Nanobody mutations against sigma-70 region 2

A phenylalanine on a helix, with several leucines nearby, was the most distinctive residue of this site. The target was sigma-70 region 2 from Micromonosporaceae, possibly one domain of a larger protein, and the binder was a 116-residue nanobody. All structures and binding effects here were inferred by computation, and none was measured.

Target sequence: MRADAEREYVEYARAGVPRLQRLAYTLCGDAHRASDLVQNTLVKLYTRWHRIRTVEHLDAYVRKMLLRQFLIEQRNPCARIRLSREVSNGG

Starting nanobody: QVQLVESGGGLVQPGGRLRLSCAASGFTFSIALMQWYRQSPGTERELVAAILLDGSLTDYGDSVKGRFTISRDNAKTTVYLEMNSLKPEDTATYYCSAVARGRQYWGRGTQVTVSS

Predicted complex (target, then binder):
Amino acid sequence: MRADAEREYVEYARAGVPRLQRLAYTLCGDAHRASDLVQNTLVKLYTRWHRIRTVEHLDAYVRKMLLRQFLIEQRNPCARIRLSREVSNGG
Amino acid sequence: QVQLVESGGGLVQPGGRLRLSCAASGFTFSIALMQWYRQSPGTERELVAAILLDGSLTDYGDSVKGRFTISRDNAKTTVYLEMNSLKPEDTATYYCSAVARGRQYWGRGTQVTVSS
Repeated sequence: MRADAEREYVEYARAGVPRLQRLAYTLCGDAHRASDLVQNTLVKLYTRWHRIRTVEHLDAYVRKMLLRQFLIEQRNPCARIRLSREVSNGG
Repeated sequence: QVQLVESGGGLVQPGGRLRLSCAASGFTFSIALMQWYRQSPGTERELVAAILLDGSLTDYGDSVKGRFTISRDNAKTTVYLEMNSLKPEDTATYYCSAVARGRQYWGRGTQVTVSS
């Protein structure tokens, strides 16, 4: 990822984390699980930033990513660990 | 003390439509993630649709996207699944589910059978 796009991602993610954390906490009921959910969502956002940064209604798109991540992990509790490790380690 | 009661299932011909309802009680409905799942004999339970908050955030399983619509009425604490263009492969027991504060609750299910 180019340095200017990476800077843009960091700025977006930093500004959005508090709202994503509140939404995640509503779903998870636990601060640690909520933080893990947000982290997994932000990892996916990072890897796809070049495509996602230009979508219409970016905030809504990212919230849907969070919901989808929650639904995946709900069906397979190990998926949040495996998905996070796959993205982190797959480099 | 959480209760989820599904209704609206039945026998319908291919191409038909049904509307499922799920009346909910015993938790704060307005902040809950409401879901529909389905399960056919010999298969794992699969997510059909999910709806969060005021209905502005929804998601669907790929096999039903464009045919099914999830909605909710927070005043009536009820979630709905509008099923259109029904196919034999939609035959399943449909379960209402709620996620509230990290805990998942299930209804007893309602049978939908799509057959000639």

Numbering runs sequentially along each chain, with no antibody scheme. At the start, binder Leu33 in CDR1 lay against target Leu27, Leu67 and Phe70. CDR2 reached target Arg63, Lys64 and Arg68, while CDR3 met Leu27, Phe70 and Gln74. Each mutant was built on the running best and compared with it.

The first mutant, D59E with G102A, decreased predicted affinity. In CDR2, Glu59 kept the salt bridge to target Arg68 and also reached Leu71. In CDR3, however, Gly102 had made a backbone hydrogen bond with target Leu27, and Ala102 only grazed that stretch. Binder Leu57 also left target Leu67. The missing bond was a plausible cause, since glycine allows backbone shapes that alanine resists.

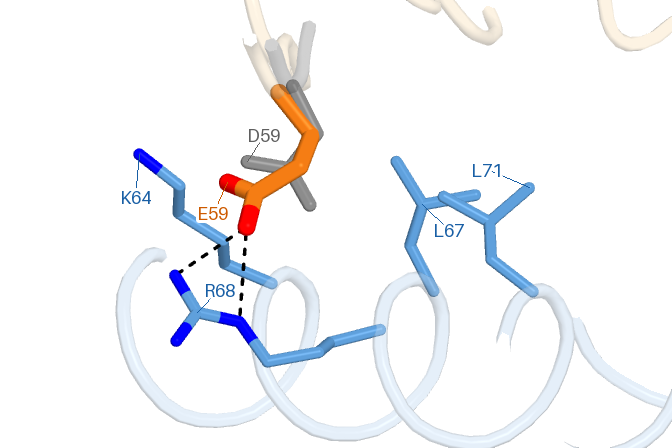
D59E beside target Lys64, Leu67, Arg68 and Leu71, with the old side chain gray, the new one orange and target residues blue. Here and below, any dashes link polar atoms that lie close in one sampled model; the discussion ignores those that don't recur across predictions.

Q35L with L57I increased predicted affinity and became the running best. Binder Gln35 and the framework's Tyr37 had both hydrogen-bonded to target Gln74; those bonds went, and Leu35 merely brushed target Leu71. Leu57 had touched target Arg63, Lys64 and Leu67, whereas Ile57 rested on Ala60 and Lys64. Binder Arg101 gained a backbone hydrogen bond with target Thr26, which may have helped offset the losses.

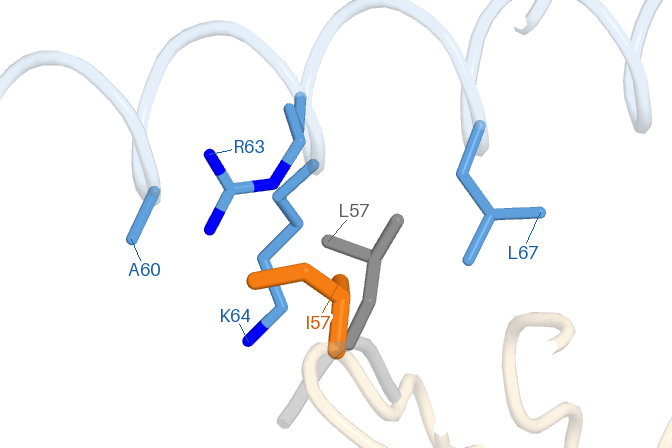
L57I with target Ala60, Arg63, Lys64 and Leu67.

I57Y with R101M scored far below the running best. Met101 kept the backbone bond to target Thr26 and added contacts with Tyr25, Thr26 and Gly29. Tyr57 found no stable partner in place of target Ala60 and Lys64, and neighboring binder Thr58 lost its backbone hydrogen bond to Lys64. The ring may have been too bulky to lie against that helix.

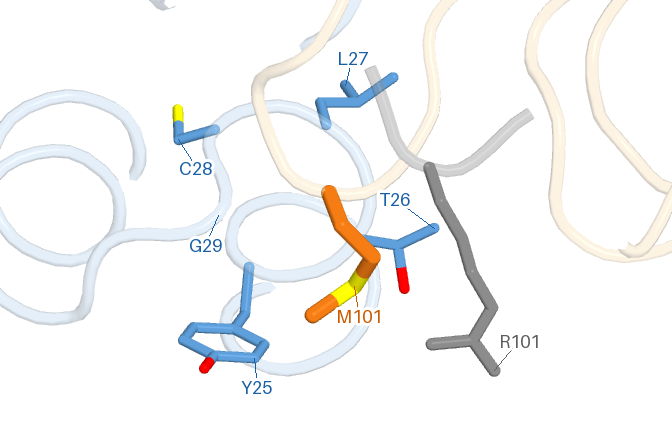
R101M with the target stretch from Tyr25 to Gly29.

V99G with R101D, both in CDR3, was predicted to be very damaging. No reliable binding arrangement emerged, so there were no new contacts to read. Glycine removed the side chain that had covered target Phe70, and aspartate reversed the charge at a position bonded to target Thr26. Either could have unsettled the loop.

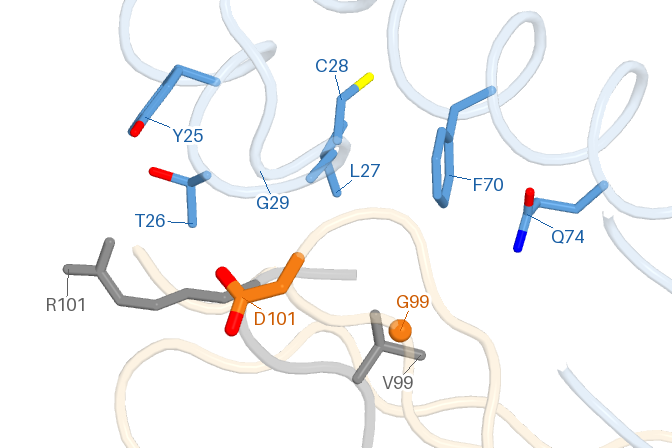
V99G and R101D with target Tyr25 to Gly29, Phe70 and Gln74.

At the same positions, V99S with R101P was computed to be strongly unfavorable. Small, polar Ser99 only skimmed target Phe70 and Gln74. Pro101 touched target Gly29 instead of bonding to Thr26, and binder Gly102 lost its bond to Leu27. Proline restricts the backbone and has no amide hydrogen, so it probably suited this bonded segment poorly.

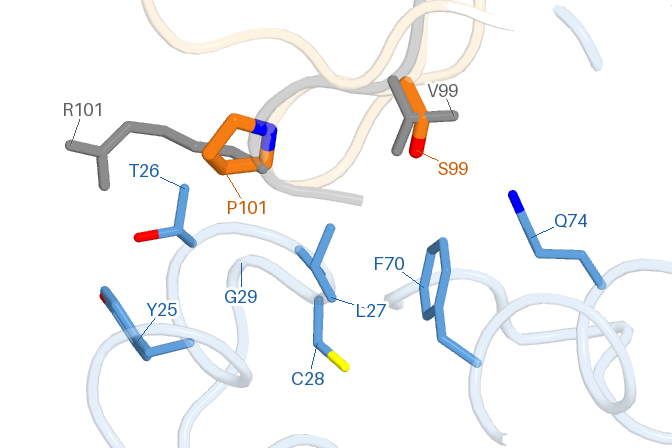
V99S and R101P with target Tyr25 to Gly29, Phe70 and Gln74.

Predicted affinity fell steeply with A50K and T58E in CDR2. The complex could not be modelled with confidence. Ala50 had sat lightly against target Leu71, perhaps a poor place for a long, charged lysine, while Thr58 had supplied the backbone bond to target Lys64.

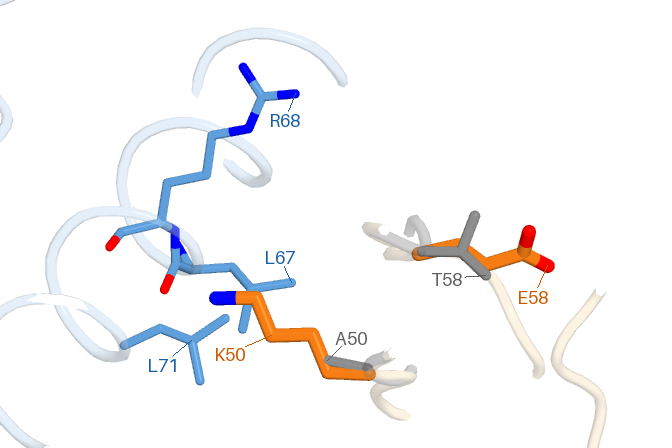
A50K and T58E laid onto the earlier design's pose, with target Leu67, Arg68 and Leu71.

L52F with T58E also scored far below the running best. In CDR2, Phe52 kept the leucine's contacts with target Leu23 and Leu67 and added Arg63. Binder Leu35 and Ile57 gained contacts with target Leu71 and Arg63, respectively. Glu58, though, lost the backbone bond to target Lys64 and hardly met it despite their opposite charges. The extra packing apparently did not compensate.

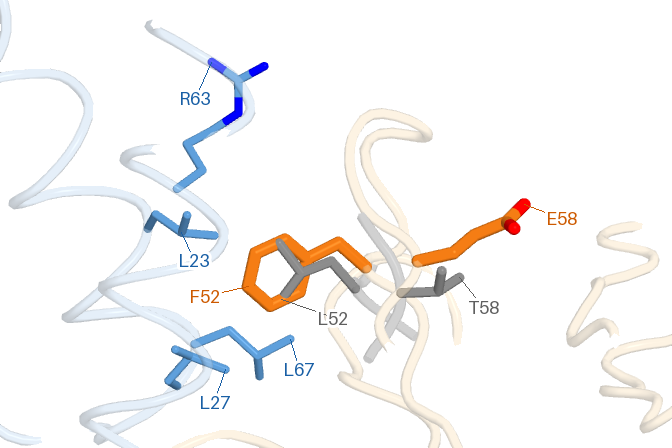
The L52F and T58E mutant, with target Leu23, Leu27, Arg63 and Leu67.

M34V with D54E was computed to be favorable and became the running best. Position 34 in CDR1 had no lasting target contact before or after. Asp54 in CDR2 had none either, and Glu54 just reached target Leu23. Binder Ala32 settled against target Thr26, while Leu52 left target Leu67. A subtle reshaping of the loops was possible, but the contacts did not clearly explain the gain.

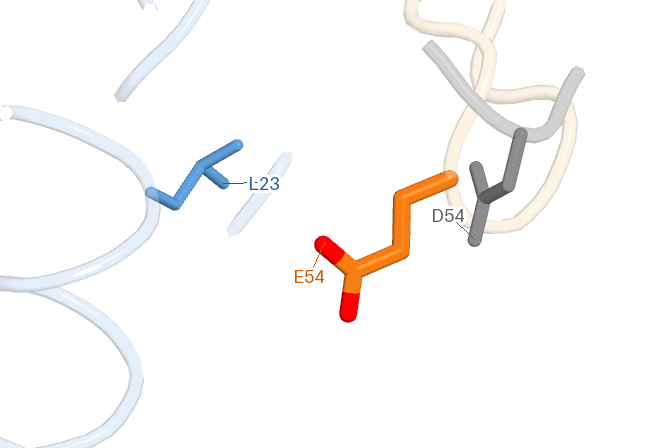
D54E next to target Leu23.

L52Y with R101M brought a large decrease in predicted affinity. Tyr52 traded target Leu23 for Leu27, Arg63 and Leu67, and hydrogen-bonded to the backbone of the latter two. Met101 kept the bond to target Thr26 and touched Tyr25, while binder Asp59 lost contact with target Lys64. The new interactions looked attractive, and the contacts gave no good account of so large a drop.

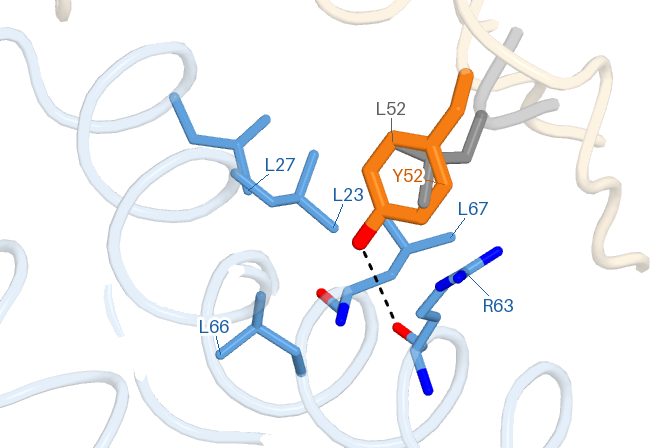
L52Y among target Leu23, Leu27, Arg63, Leu66 and Leu67.

L52H with Y105D was predicted to be damaging. His52 stayed against target Leu23 and added a hydrogen bond to Thr26, while position 105 in CDR3 remained off the interface. The nanobody shifted, with Gly102 gaining a backbone bond to target Cys28 and Ile57 leaving target Ala60. A polar ring may have fitted this leucine-rich patch less well.

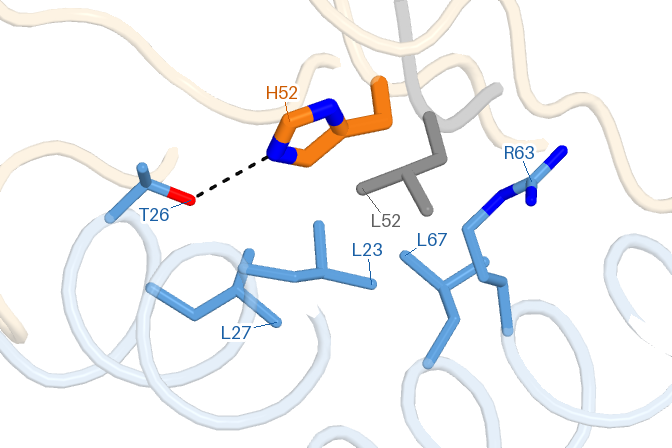
L52H with target Leu23, Thr26, Leu27, Arg63 and Leu67.

L35Q with Y105D scored above the running best and replaced it. Where Leu35 had only brushed target Leu71, the restored glutamine hydrogen-bonded to target Gln74, a natural pairing of two amides. Binder Ala50 closed onto target Leu71, and binder Gln104 gave up a bond to Gln74. Asp105 again made no lasting contact. The restored bond was an appealing explanation, but Asp105 could have contributed indirectly, and the opposite mutation at 35 had been part of an earlier gain.

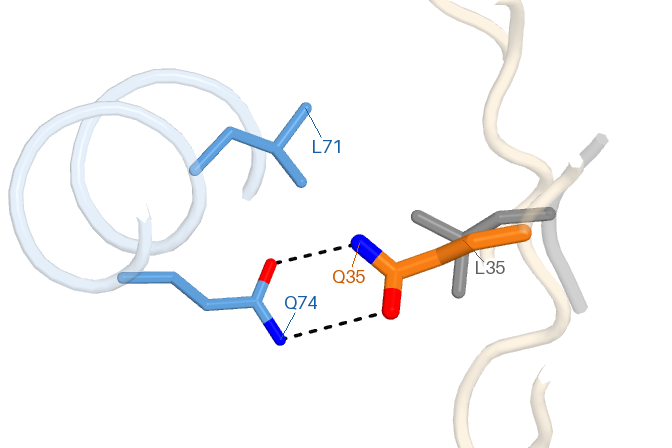
L35Q with target Leu71 and Gln74.

Q35H with R101H was computed to be highly unfavorable. His35 still hydrogen-bonded to target Gln74, and His101 kept the backbone bond to target Thr26 while also leaning on it. Binder Gln104 regained its bond to Gln74 as Tyr37 lost one. These modest rearrangements left the size of the loss unexplained.

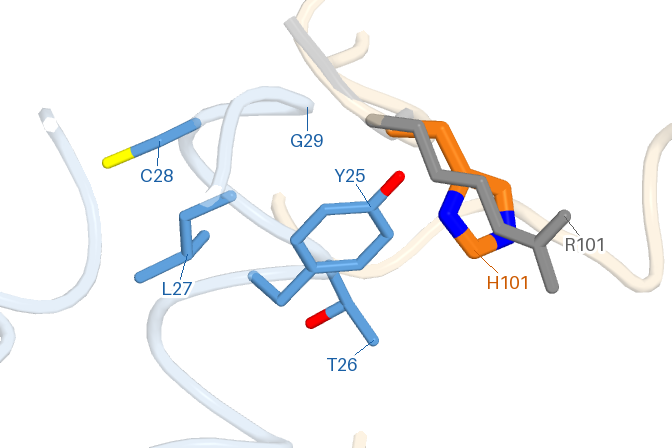
R101H beside the target stretch from Tyr25 to Gly29.

With R101I and G102Y, predicted affinity decreased sharply. Ile101 lay against target Tyr25 and Thr26, and Tyr102 hydrogen-bonded to Tyr25, but the backbone bonds to target Thr26 and Leu27 both vanished. Binder Leu52 also lost contact with Leu27. Side-chain contacts seemed a poor substitute for the close backbone pairing.

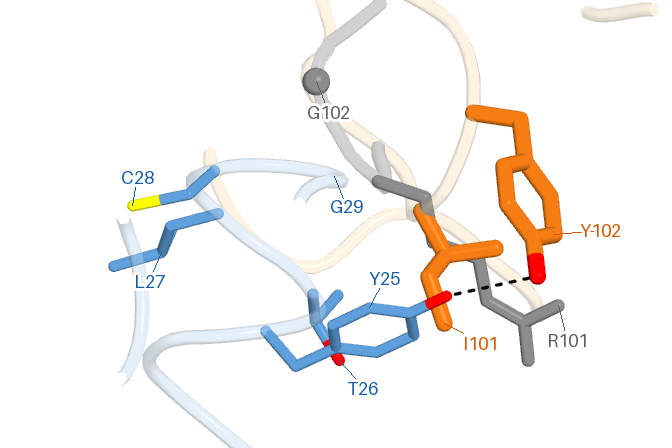
R101I and G102Y with target Tyr25 to Gly29.

I57F with G102N was predicted to be severely damaging. Phe57 left target Ala60 and lay along Lys64, Leu67 and Arg68, and binder Thr58 lost its backbone bond to Lys64, as it had beside Tyr57. Asn102 touched target Gly29 instead of bonding to Leu27. Two loops thus lost a backbone anchor, and either loss could have mattered.

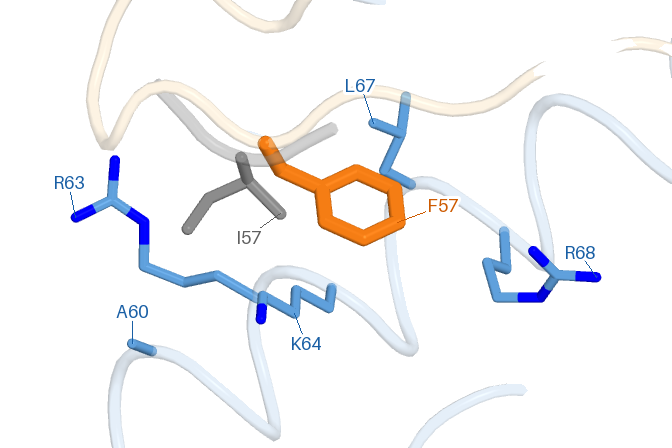
I57F with target Ala60, Arg63, Lys64, Leu67 and Arg68.

T58D with G102Y scored far below the running best. Asp58 preserved the backbone bond to target Lys64, whereas Tyr102 exchanged the bond with target Leu27 for contact with Gly29. That pointed toward the loss of glycine, though a cost from the aspartate could not be excluded.

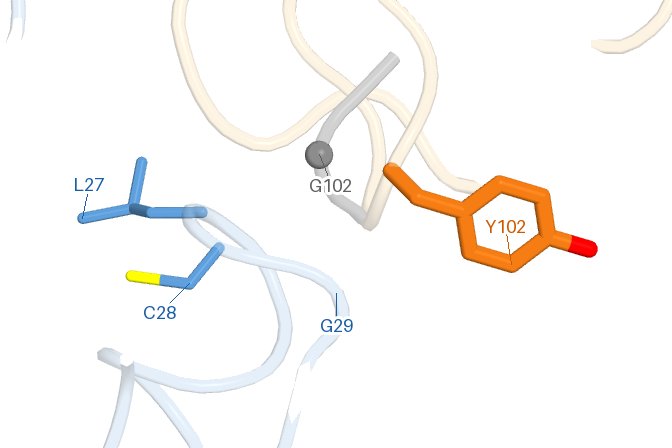
G102Y with target Leu27, Cys28 and Gly29.

L33F with R101Q lowered predicted affinity. Phe33 retained the leucine's contacts with target Leu27, Leu67 and Phe70 and added Leu71. Around it, binder Gln35 and Tyr37 lost their bonds to target Gln74, Gln35 now resting on Leu71, and binder Ala32 left target Thr26. Gln101 lost the backbone bond to Thr26 and only skirted that stretch. The larger ring may have filled the hydrophobic center at its neighbors' expense.

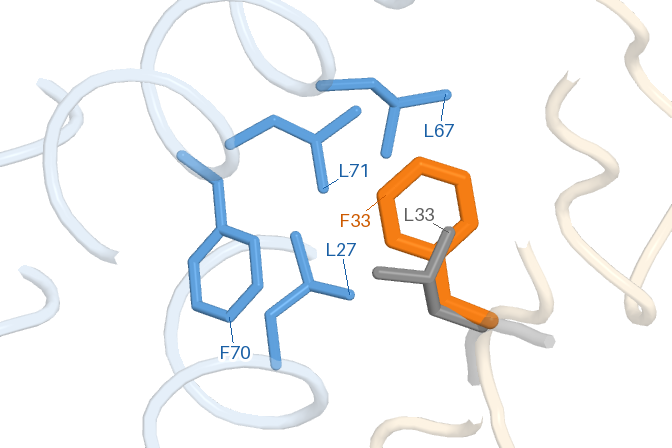
L33F among target Leu27, Leu67, Phe70 and Leu71.

Q35L with G102T was computed to be very unfavorable. Leu35 could not hydrogen-bond to target Gln74, binder Tyr37 lost its bond there too, and binder Ala50 came away from target Leu71. Thr102 met target Gly29 without the backbone bond to Leu27. Because Leu35 had appeared in an earlier gain, suspicion fell more on the threonine.

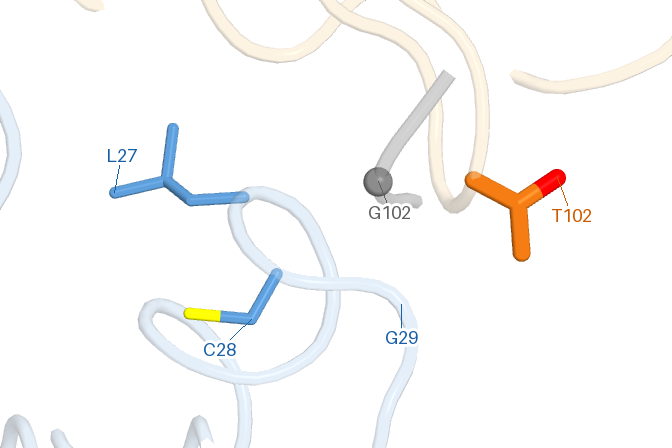
G102T with target Leu27, Cys28 and Gly29.

Q35F with I57Y produced a large fall in predicted affinity. The model offered no dependable placement for the nanobody. Phenylalanine could not replace the hydrogen bond to target Gln74, and tyrosine at 57 had already failed to hold Ala60 and Lys64, so both rings were plausible culprits.

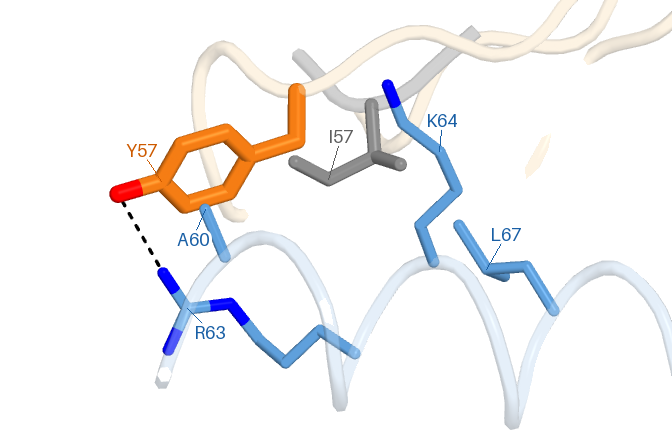
I57Y with target Ala60, Arg63, Lys64 and Leu67.

L33D with L52Y was predicted to be heavily damaging, and the binding arrangement was again uncertain. Leu33 had covered target Leu27, Leu67 and Phe70, where burying an aspartate's charge would probably be costly. Tyrosine also replaced the leucine that had fitted against target Leu23 and Leu27.

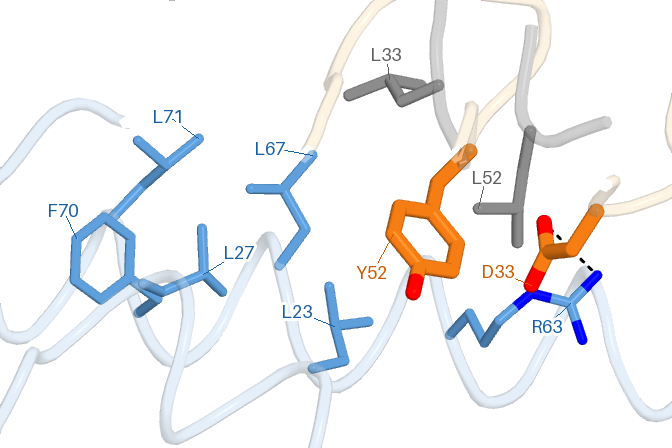
L33D and L52Y with target Leu23, Leu27, Arg63, Leu67, Phe70 and Leu71.

The overall best was the L35Q and Y105D mutant. It differed from the start by M34V, D54E, L57I and Y105D, position 35 having returned to glutamine. It scored far above the start, with a confidently predicted interface.

Final nanobody: QVQLVESGGGLVQPGGRLRLSCAASGFTFSIALVQWYRQSPGTERELVAAILLEGSITDYGDSVKGRFTISRDNAKTTVYLEMNSLKPEDTATYYCSAVARGRQDWGRGTQVTVSS

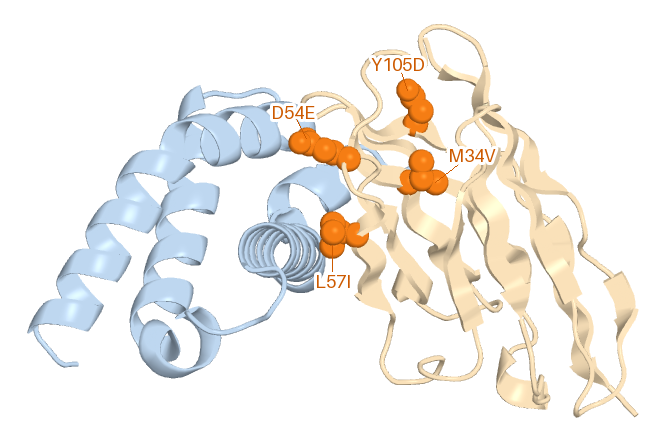
The final complex, with the target pale blue, the binder pale orange and side chains that differ from the start as orange spheres.

The mutations all came in pairs, so preferences at single positions remained inferences. The predictions favored modest hydrophobic side chains over the target's nonpolar center: binder Leu33 on Leu27, Leu67 and Phe70, Val99 on Leu27 and Phe70, Leu52 on Leu23 and Leu27, and Leu47 and Ala50 on Leu71. At the edges, they favored binder Ala32 against target Thr26, Ile57 against Ala60 and Lys64, an acid at 59 opposite Arg68, and Gln35 and Tyr37 hydrogen-bonding to Gln74, although leucine at 35 was workable in one setting.

They also favored backbone hydrogen bonds from binder Thr58, Arg101 and Gly102 to target Lys64, Thr26 and Leu27, respectively. Every replacement of Gly102 lost its bond, and every mutant that changed Arg101 scored lower even when its bond survived. What the predictions advised against was any side chain at 102, rings at 52 or 57, a smaller residue at 99, charge at 33 or 50, and extra packing gained at the cost of those backbone bonds.